# Designing a minibinder for a Rhizobium DUF6894 protein

How can one small protein complement a surface that is both oily and charged? The target, a DUF6894 domain-containing protein from Rhizobium, presents aromatic and aliphatic side chains alongside acidic ones and exposed backbone. A partner has to cover the hydrophobic parts without leaving buried polar groups unpaired.

The target sequence, which may be one domain of the protein: MKRYFFHVRNGPIFFQDLEGSIVKDLEAAIDEAQRSVKEIVADSTASGKPIGGQQFEIVDEAGIVWAIIQFKAFIPHSGAEALEWI

The starting binder, 94 residues long: GKMTEEELVDKLFELMKEFFEENGVDFENEEEVEKLVEEFIEEVVEELKKARKSTRLARIFQRLWNWFGDYGFPGSEEILERIYEVLEEYLQEQ

The two are predicted to dock like this:
Amino acid sequence: MKRYFFHVRNGPIFFQDLEGSIVKDLEAAIDEAQRSVKEIVADSTASGKPIGGQQFEIVDEAGIVWAIIQFKAFIPHSGAEALEWI
Amino acid sequence: GKMTEEELVDKLFELMKEFFEENGVDFENEEEVEKLVEEFIEEVVEELKKARKSTRLARIFQRLWNWFGDYGFPGSEEILERIYEVLEEYLQEQ
């Protein structure tokens, strides 16, 4: 179990997660962040609202950034393109 | 002291009012604008309470981004950070 921080950034705007969340490991933190992004993108698509350039920055207790997850990467394209890349 | 939810709402409202005034927004009908701002603040506070810890900042960010985008206010990036600072203070005391 490790503590990771799920910061949110869009250019100069930065929301720092000061409490953090305890998860199993880095892979679990990335999975949770991706799940969160998928939920937010789905909600925005259903309401007709755009997704901007925001991203999660997954950071450990030492302040090291381990992953950056861009929200726009989860906006659906044609299904053929998505399958081709996976 | 610990910040109550009512104090949080009041601080957010004053912050938004100051921001509009600093940017030259003339409240032709303060009551109507006040109601819109109050309703938005209630939505933000509700999201803060119900979302998972790992997700809530991202969801609040999206709500702020959409709301200020819908109303087209210049300088909205700065106000997002100022609102976040108030929210962070409240969360650290809980």
């Amino acid at each position: 179990m490790k503590r990771y921080f799920f910061h949110v950034r869009n250019g100069p705007i930065f929301f720092q997660d000061l409490e953090g969340s305890i998860v199993k490991d880095l892979e679990a933190a990335i999975d949770e962040a991706q799940r969160s992004v998928k939920e937010i993108v789905a909600d925005s698509t259903a309401s007709g609202k755009p997704i901007g350039g925001q991203q999660f920055e997954i950071v450990d207790e030492a302040g090291i950034v381990w992953a950056i997850i861009q929200f726009k990467a989860f906006i659906p394209h044609s299904g053929a393109e998505a399958l081709e890349w996976i | 002291g610990k910040m109550t939810e009512e104090e949080l709402v009041d601080k957010l409202f004053e912050l938004m009012k100051e921001f509009f005034e600093e940017n030259g927004v003339d409240f032709e009908n303060e009551e109507e604008v006040e109601k819109l701002v109050e309703e938005f603040i209630e939505e933000v506070v509700e999201e803060l309470k119900k979302a998972r810890k790992s997700t809530r900042l991202a969801r609040i960010f999206q709500r702020l981004w959409n709301w200020f985008g819908d109303y087209g206010f210049p300088g909205s990036e700065e106000i997002l950070e100022r609102i976040y600072e108030v929210l962070e203070e409240y969360l650290q005391e809980q």

Nothing here is measured: all structures and binding outcomes are computational predictions. Each variant is made from the incumbent, the best design so far, and compared with it. All mutations are in the binder.

## Helix 2, away from the contact surface

Is the Glu38→Lys variant a poorer binder than the incumbent, the starting design? No, it is predicted to be a better one. Position 38 lies in the binder's helix 2, where neither side chain keeps a steady contact with the target, so contacts do not explain the gain. Both proteins are rich in acidic residues, and the charge reversal may ease long-range repulsion. Lys38 is carried forward.

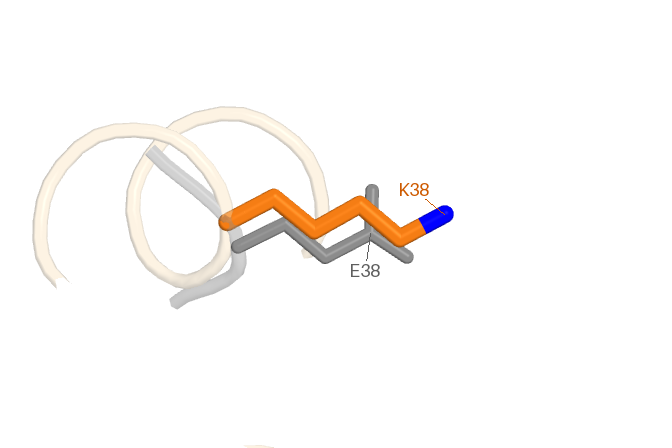
Glu38→Lys has no target residue near enough to draw; in the close-ups, the old side chain is gray, the new one orange and target residues blue. The close-ups each come from a single predicted structure, whose polar contacts are dashed; a bond that most other predictions lack is treated as absent in the text.

## Helix 4 and the target's exposed strand

How does predicted affinity change with Glu77→Ala? It holds steady. Glu77, in the binder's helix 4, rests against target Ile13, and alanine does the same. This suggests that the carboxylate adds little and that the part of the side chain nearest the backbone suffices. The incumbent keeps Glu77.

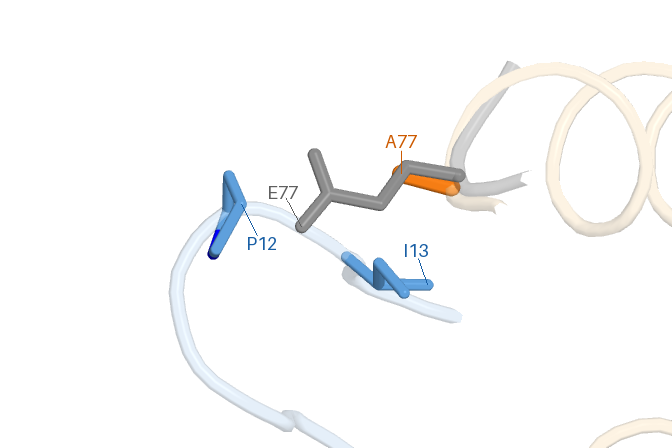
Glu77→Ala is shown with target Pro12 and Ile13.

Does the Glu81→Asn variant retain, exceed or fall short of the incumbent's binding? It is predicted to exceed it. One turn further along helix 4, Glu81 only grazes target Pro12 and Ile13. Asparagine packs against Ile13 and hydrogen-bonds to the target backbone at Pro12 and Phe14. Binder Glu77 also gains contact with target Pro12, and binder Leu80 with target Phe15.

An amide can both donate and accept hydrogen bonds, whereas a carboxylate only accepts them. That versatility, on a shorter side chain, probably suits the exposed backbone. Asn81 joins the incumbent.

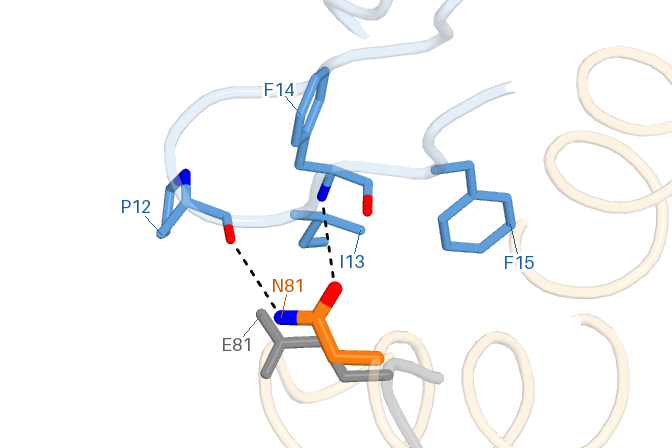
Glu81→Asn is shown with target Pro12, Ile13, Phe14 and Phe15.

What does Tyr84→Leu do to complex formation? It is predicted to disfavour it strongly. Tyr84, also in helix 4, lies against target Phe15 and Gln16 and hydrogen-bonds to the Gln16 backbone. Leucine keeps only the Phe15 contact.

Binder Ile60, Leu87 and Glu88 come into contact with Phe15 too, but in the binder's loop Arg52 and Thr55 lose their hydrogen bonds to target Ser36, and Ser54 leaves target Phe6. Extra packing apparently cannot replace tyrosine's reach and hydroxyl. Tyr84 stays.

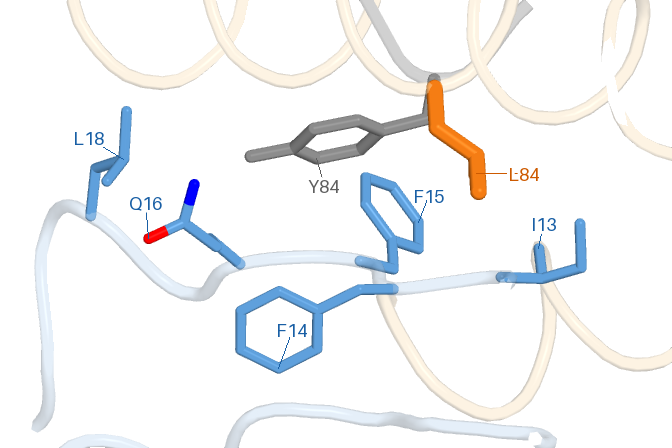
Tyr84→Leu is shown with target Ile13, Phe14, Phe15, Gln16 and Leu18.

## The binder's loop and the start of helix 3

Does Arg52→Glu + Leu57→Arg make a better or a worse binder? A far worse one, by prediction. In the incumbent, the loop residue Arg52 forms salt bridges with target Glu32 and Glu39 and a hydrogen bond to Ser36, despite lying near target Arg35. Leu57, in helix 3, packs against target Phe15 and Asp17.

The variant cannot be placed on the target with confidence, so its contacts are unknown. Glutamate would face acidic neighbours, and arginine would bring charge against an aromatic ring that leucine covers. Either could be responsible, and neither is kept.

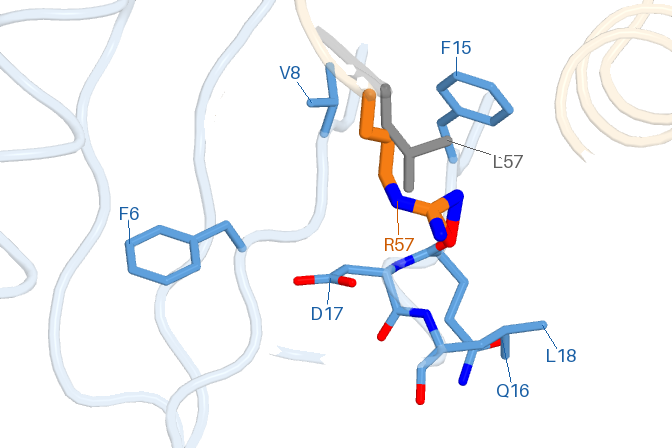
Leu57→Arg is shown with target Phe6, Val8, Phe15, Gln16, Asp17 and Leu18.

Is the Arg52→Tyr variant a poorer binder than the incumbent? Yes, it is predicted to be much poorer. Tyrosine merely brushes target Glu32, and the salt bridges and the hydrogen bond to Ser36 disappear. With this position changed alone, the likely lesson is that the acidic face of the target helix needs a positive partner, and bulk is no substitute. Arg52 remains.

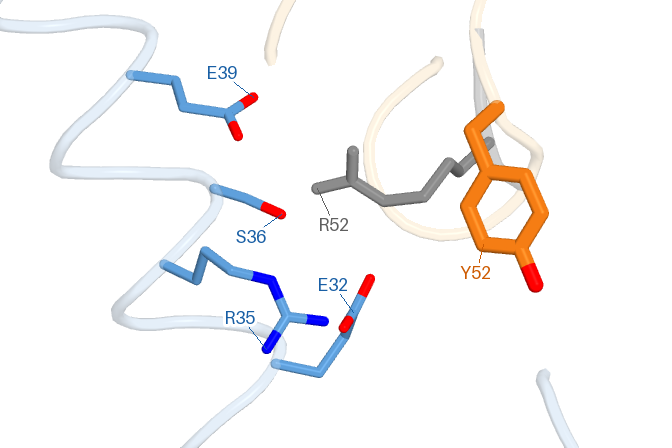
Arg52→Tyr is shown with target Glu32, Arg35, Ser36 and Glu39.

What happens to predicted affinity with Arg56→Ala? It falls sharply. Arg56, early in the binder's helix 3, forms a salt bridge with Glu19 in a target loop. Alanine has neither the charge nor the length for this, and the modelling finds no reliable arrangement of the complex. Binder Lys53 also pairs with Glu19 in the incumbent, but seems unable to compensate alone. Arg56 is retained.

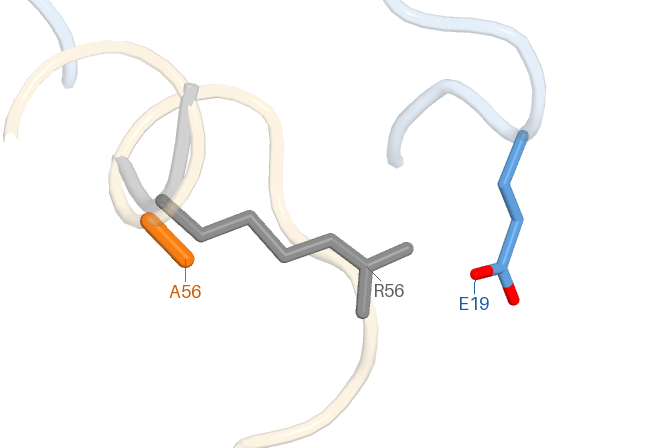
Arg56→Ala is shown with target Glu19.

## Along helices 3 and 4

Does the Tyr84→Thr variant match, surpass or fall short of the incumbent? Its predicted binding falls short. Like leucine, threonine touches target Phe15 but loses the packing and backbone hydrogen bond at Gln16. It has a hydroxyl, though probably on too short a side chain.

Binder Leu57 gains contact with target Gln16, and binder Ile60 and Leu87 with Phe15. Meanwhile binder Leu64 and Leu80 leave Phe15, and Asn81 loses its hydrogen bond to target Pro12. The incumbent is unchanged.

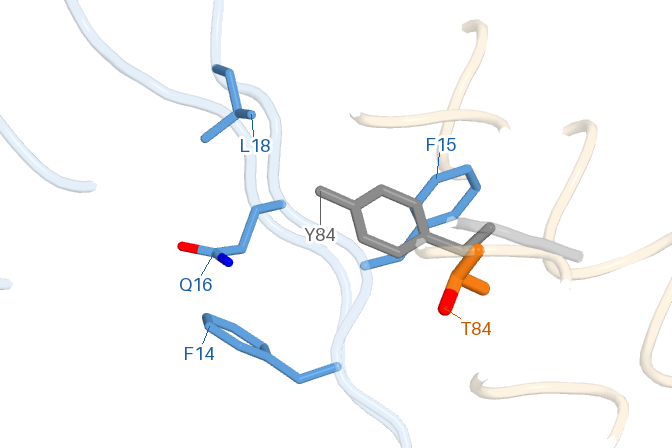
Tyr84→Thr is shown with target Phe14, Phe15, Gln16 and Leu18.

How does Asn66→His affect complex formation? It is predicted to disfavour it. Asn66, in the binder's helix 3, rests against Lys49 in a target loop. Histidine keeps that contact, packs against target Pro50 and hydrogen-bonds to its backbone, while binder Trp65 gains contact with Pro50 and Ile51. These additions do not explain the decline, and they show that a better-connected residue need not mean a better design. Asn66 stays.

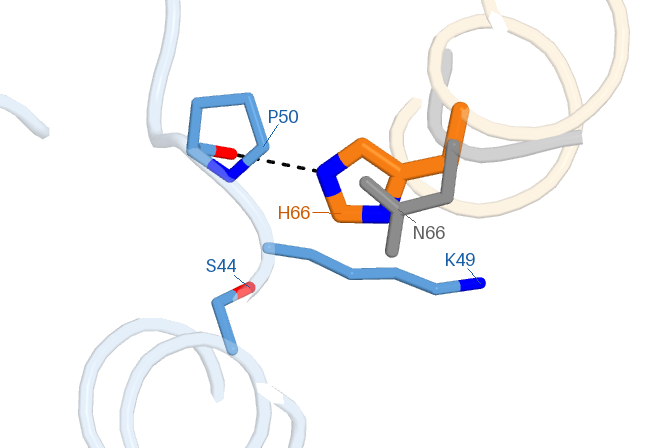
Asn66→His is shown with target Ser44, Lys49 and Pro50.

## Around the hydrophobic patch

Is the binder better or worse with Ser54→Val + Leu80→Met? Neither; it is predicted to stay comparable. Ser54, in the binder's loop, packs against target Phe6 and Glu32 and hydrogen-bonds to Glu32. Valine preserves the packing but cannot make that bond. In helix 4, methionine covers target Ile13 and Phe15 just as Leu80 does. Both mutations could be harmless here, or one could offset the other. Neither is adopted.

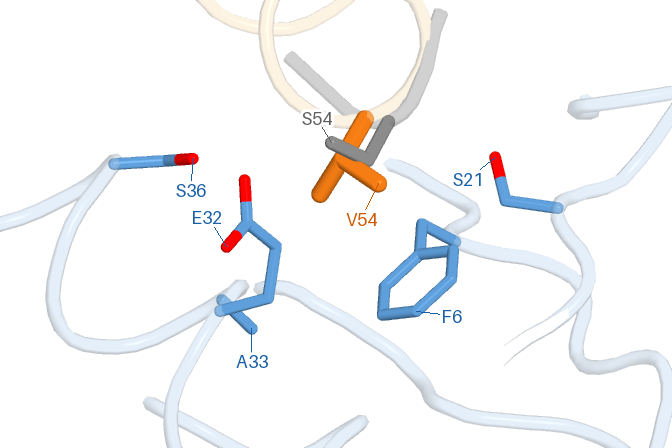
Ser54→Val is shown with target Phe6, Ser21, Glu32, Ala33 and Ser36.

Is the Arg59→Lys variant a poorer binder than the incumbent? No, it is predicted to be equivalent. From helix 3, Arg59 forms salt bridges with target Glu39 and Asp43 and lies against Ile40. Lysine gives up Asp43 but keeps the rest, suggesting that a positive charge near Glu39 and an aliphatic stem over Ile40 are enough. This variant does not replace the incumbent.

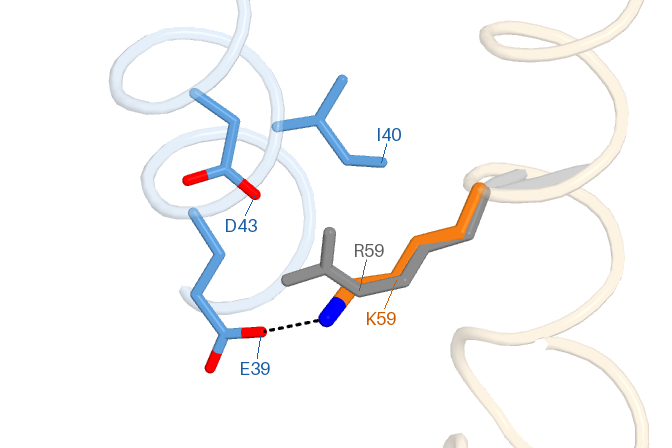
Arg59→Lys is shown with target Glu39, Ile40 and Asp43.

How does predicted affinity respond to Arg59→Lys + Trp65→Tyr? It rises. Lys59 again pairs with target Glu39 and covers Ile40, without reaching Asp43. Further along helix 3, the incumbent's Trp65 touches target Gly52, while tyrosine lies against both Pro50 and Gly52.

Aromatic rings often stack well on proline, and the smaller ring may fit this loop better. Since Lys59 alone makes no appreciable difference, Tyr65 is the likely source of the gain, although it is tested only alongside lysine. Both mutations are carried forward.

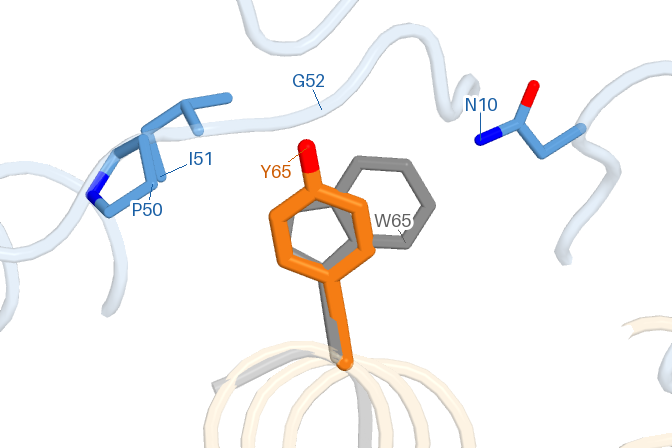
Trp65→Tyr is shown with target Asn10, Pro50, Ile51 and Gly52.

Does the Glu77→Arg variant equal, exceed or fall short of the incumbent? It is predicted to fall short. Glu77 now touches target Pro12 and Ile13. Arginine keeps only Ile13, and binder Leu80 loses contact with target Phe15. Alanine is tolerated here in an earlier incumbent, so arginine's bulk or positive charge is a likelier cause than the missing carboxylate. Glu77 is kept.

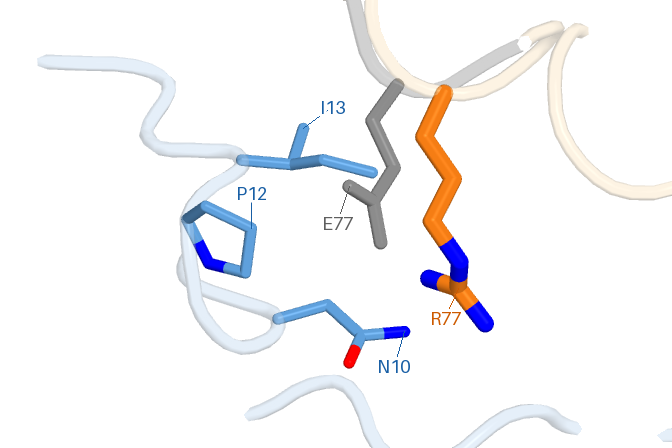
Glu77→Arg is shown with target Asn10, Pro12 and Ile13.

What is the effect of Lys53→Met + Leu80→Glu on complex formation? It is predicted to be strongly disfavoured, and no dependable model of the complex emerges. In the incumbent's loop, Lys53 packs against target Glu19 and forms a salt bridge with it, which neutral methionine cannot do. Glutamate at position 80 would put a charge where leucine covers target Ile13 and Phe15. Both changes are plausibly costly, but their effects cannot be separated. Both are dropped.

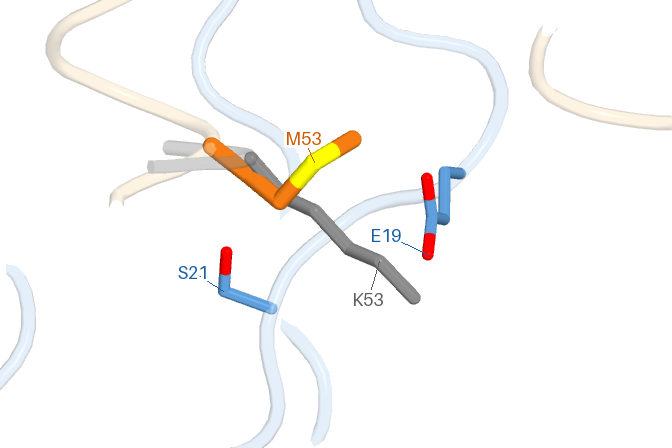
Lys53→Met is shown with target Glu19 and Ser21.

Does Tyr84→Leu make a better or a worse binder now that Lys59 and Tyr65 are present? Again a far worse one, by prediction. Leucine keeps target Phe15 and loses Gln16. Binder Ile60 and Leu87 gain contact with Phe15, and binder Phe61 with target Arg9, but binder Leu64 and Leu80 leave Phe15 and Asn81 loses its bond to target Pro12.

The side effects vary, yet every replacement of Tyr84 forfeits its interactions with Gln16, making that the likeliest common cause. Tyrosine stays.

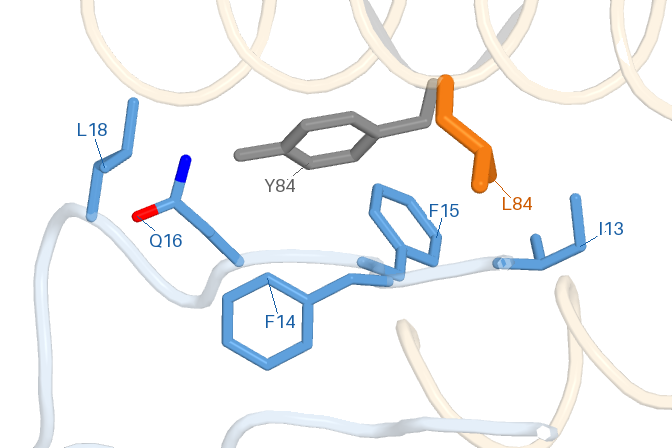
Tyr84→Leu is shown with target Ile13, Phe14, Phe15, Gln16 and Leu18.

Is the variant with Ser54→Val alone a poorer binder than the incumbent? Yes, it is predicted to be far poorer. Valine again packs against target Phe6 and Glu32 without serine's hydrogen bond, and binder Tyr65 loses contact with target Pro50.

That hydrogen bond is also missing from the comparable Ser54→Val + Leu80→Met variant, so its loss cannot be the whole explanation. Met80 may compensate there, or the newer incumbent may be more sensitive to a shift in the loop. Ser54 remains.

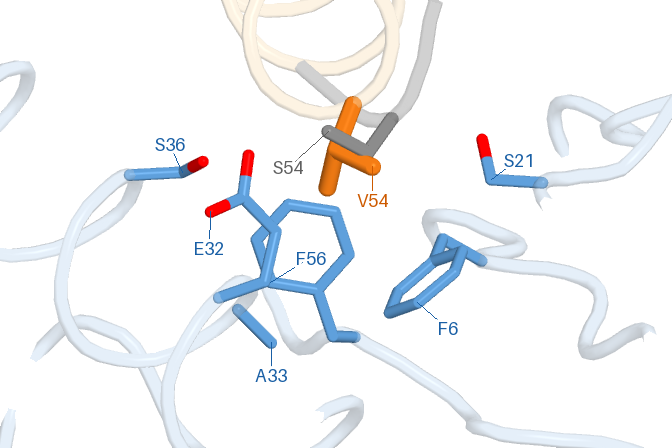
Ser54→Val is shown with target Phe6, Ser21, Glu32, Ala33, Ser36 and Phe56.

## What this target wants from a binder

The best design overall carries Glu38→Lys + Arg59→Lys + Trp65→Tyr + Glu81→Asn. It is predicted to bind far better than the starting design, and its interface is modelled with confidence.

Its sequence: GKMTEEELVDKLFELMKEFFEENGVDFENEEEVEKLVKEFIEEVVEELKKARKSTRLAKIFQRLYNWFGDYGFPGSEEILNRIYEVLEEYLQEQ

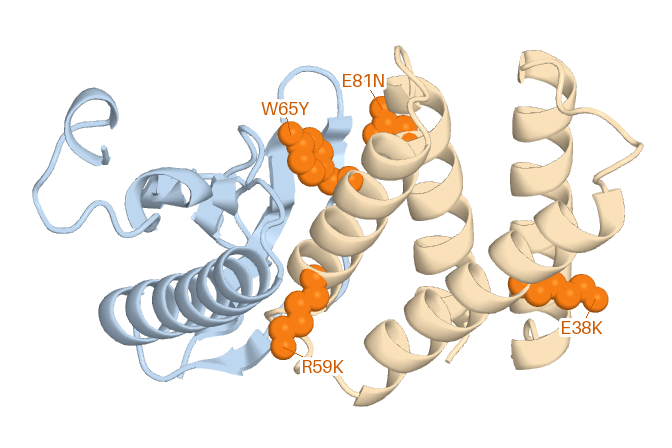
The final complex is shown with the target in pale blue, the binder in pale orange and side chains that differ from the start as orange spheres.

The predictions favour positive side chains facing the target's acids: binder Arg52 at Glu32 and Glu39, Arg56 at Glu19, and either lysine or arginine at binder position 59. Lys53 also pairs with target Glu19, though it is never changed alone. Away from the interface, lysine is preferred to glutamate at binder position 38.

The modelled hydrophobic centre places binder Leu57, Phe61, Leu64 and Leu80 around target Phe15, and binder Ala58 against target Phe56 and Phe71. These roles rest mainly on the structure, since none of these positions is mutated alone. At the margins, the predictions favour precisely placed hydrogen bonds, from binder Asn81 and Tyr84 to the target backbone, and binder Tyr65 against target Pro50 and Gly52. Serine is the safer choice at binder position 54.

They argue against removing the binder's positive charge at 52 or 56, shortening Tyr84, and placing histidine at 66 or arginine at 77. Charges at 57 and 80 are also suspect, although that evidence comes only from paired mutations.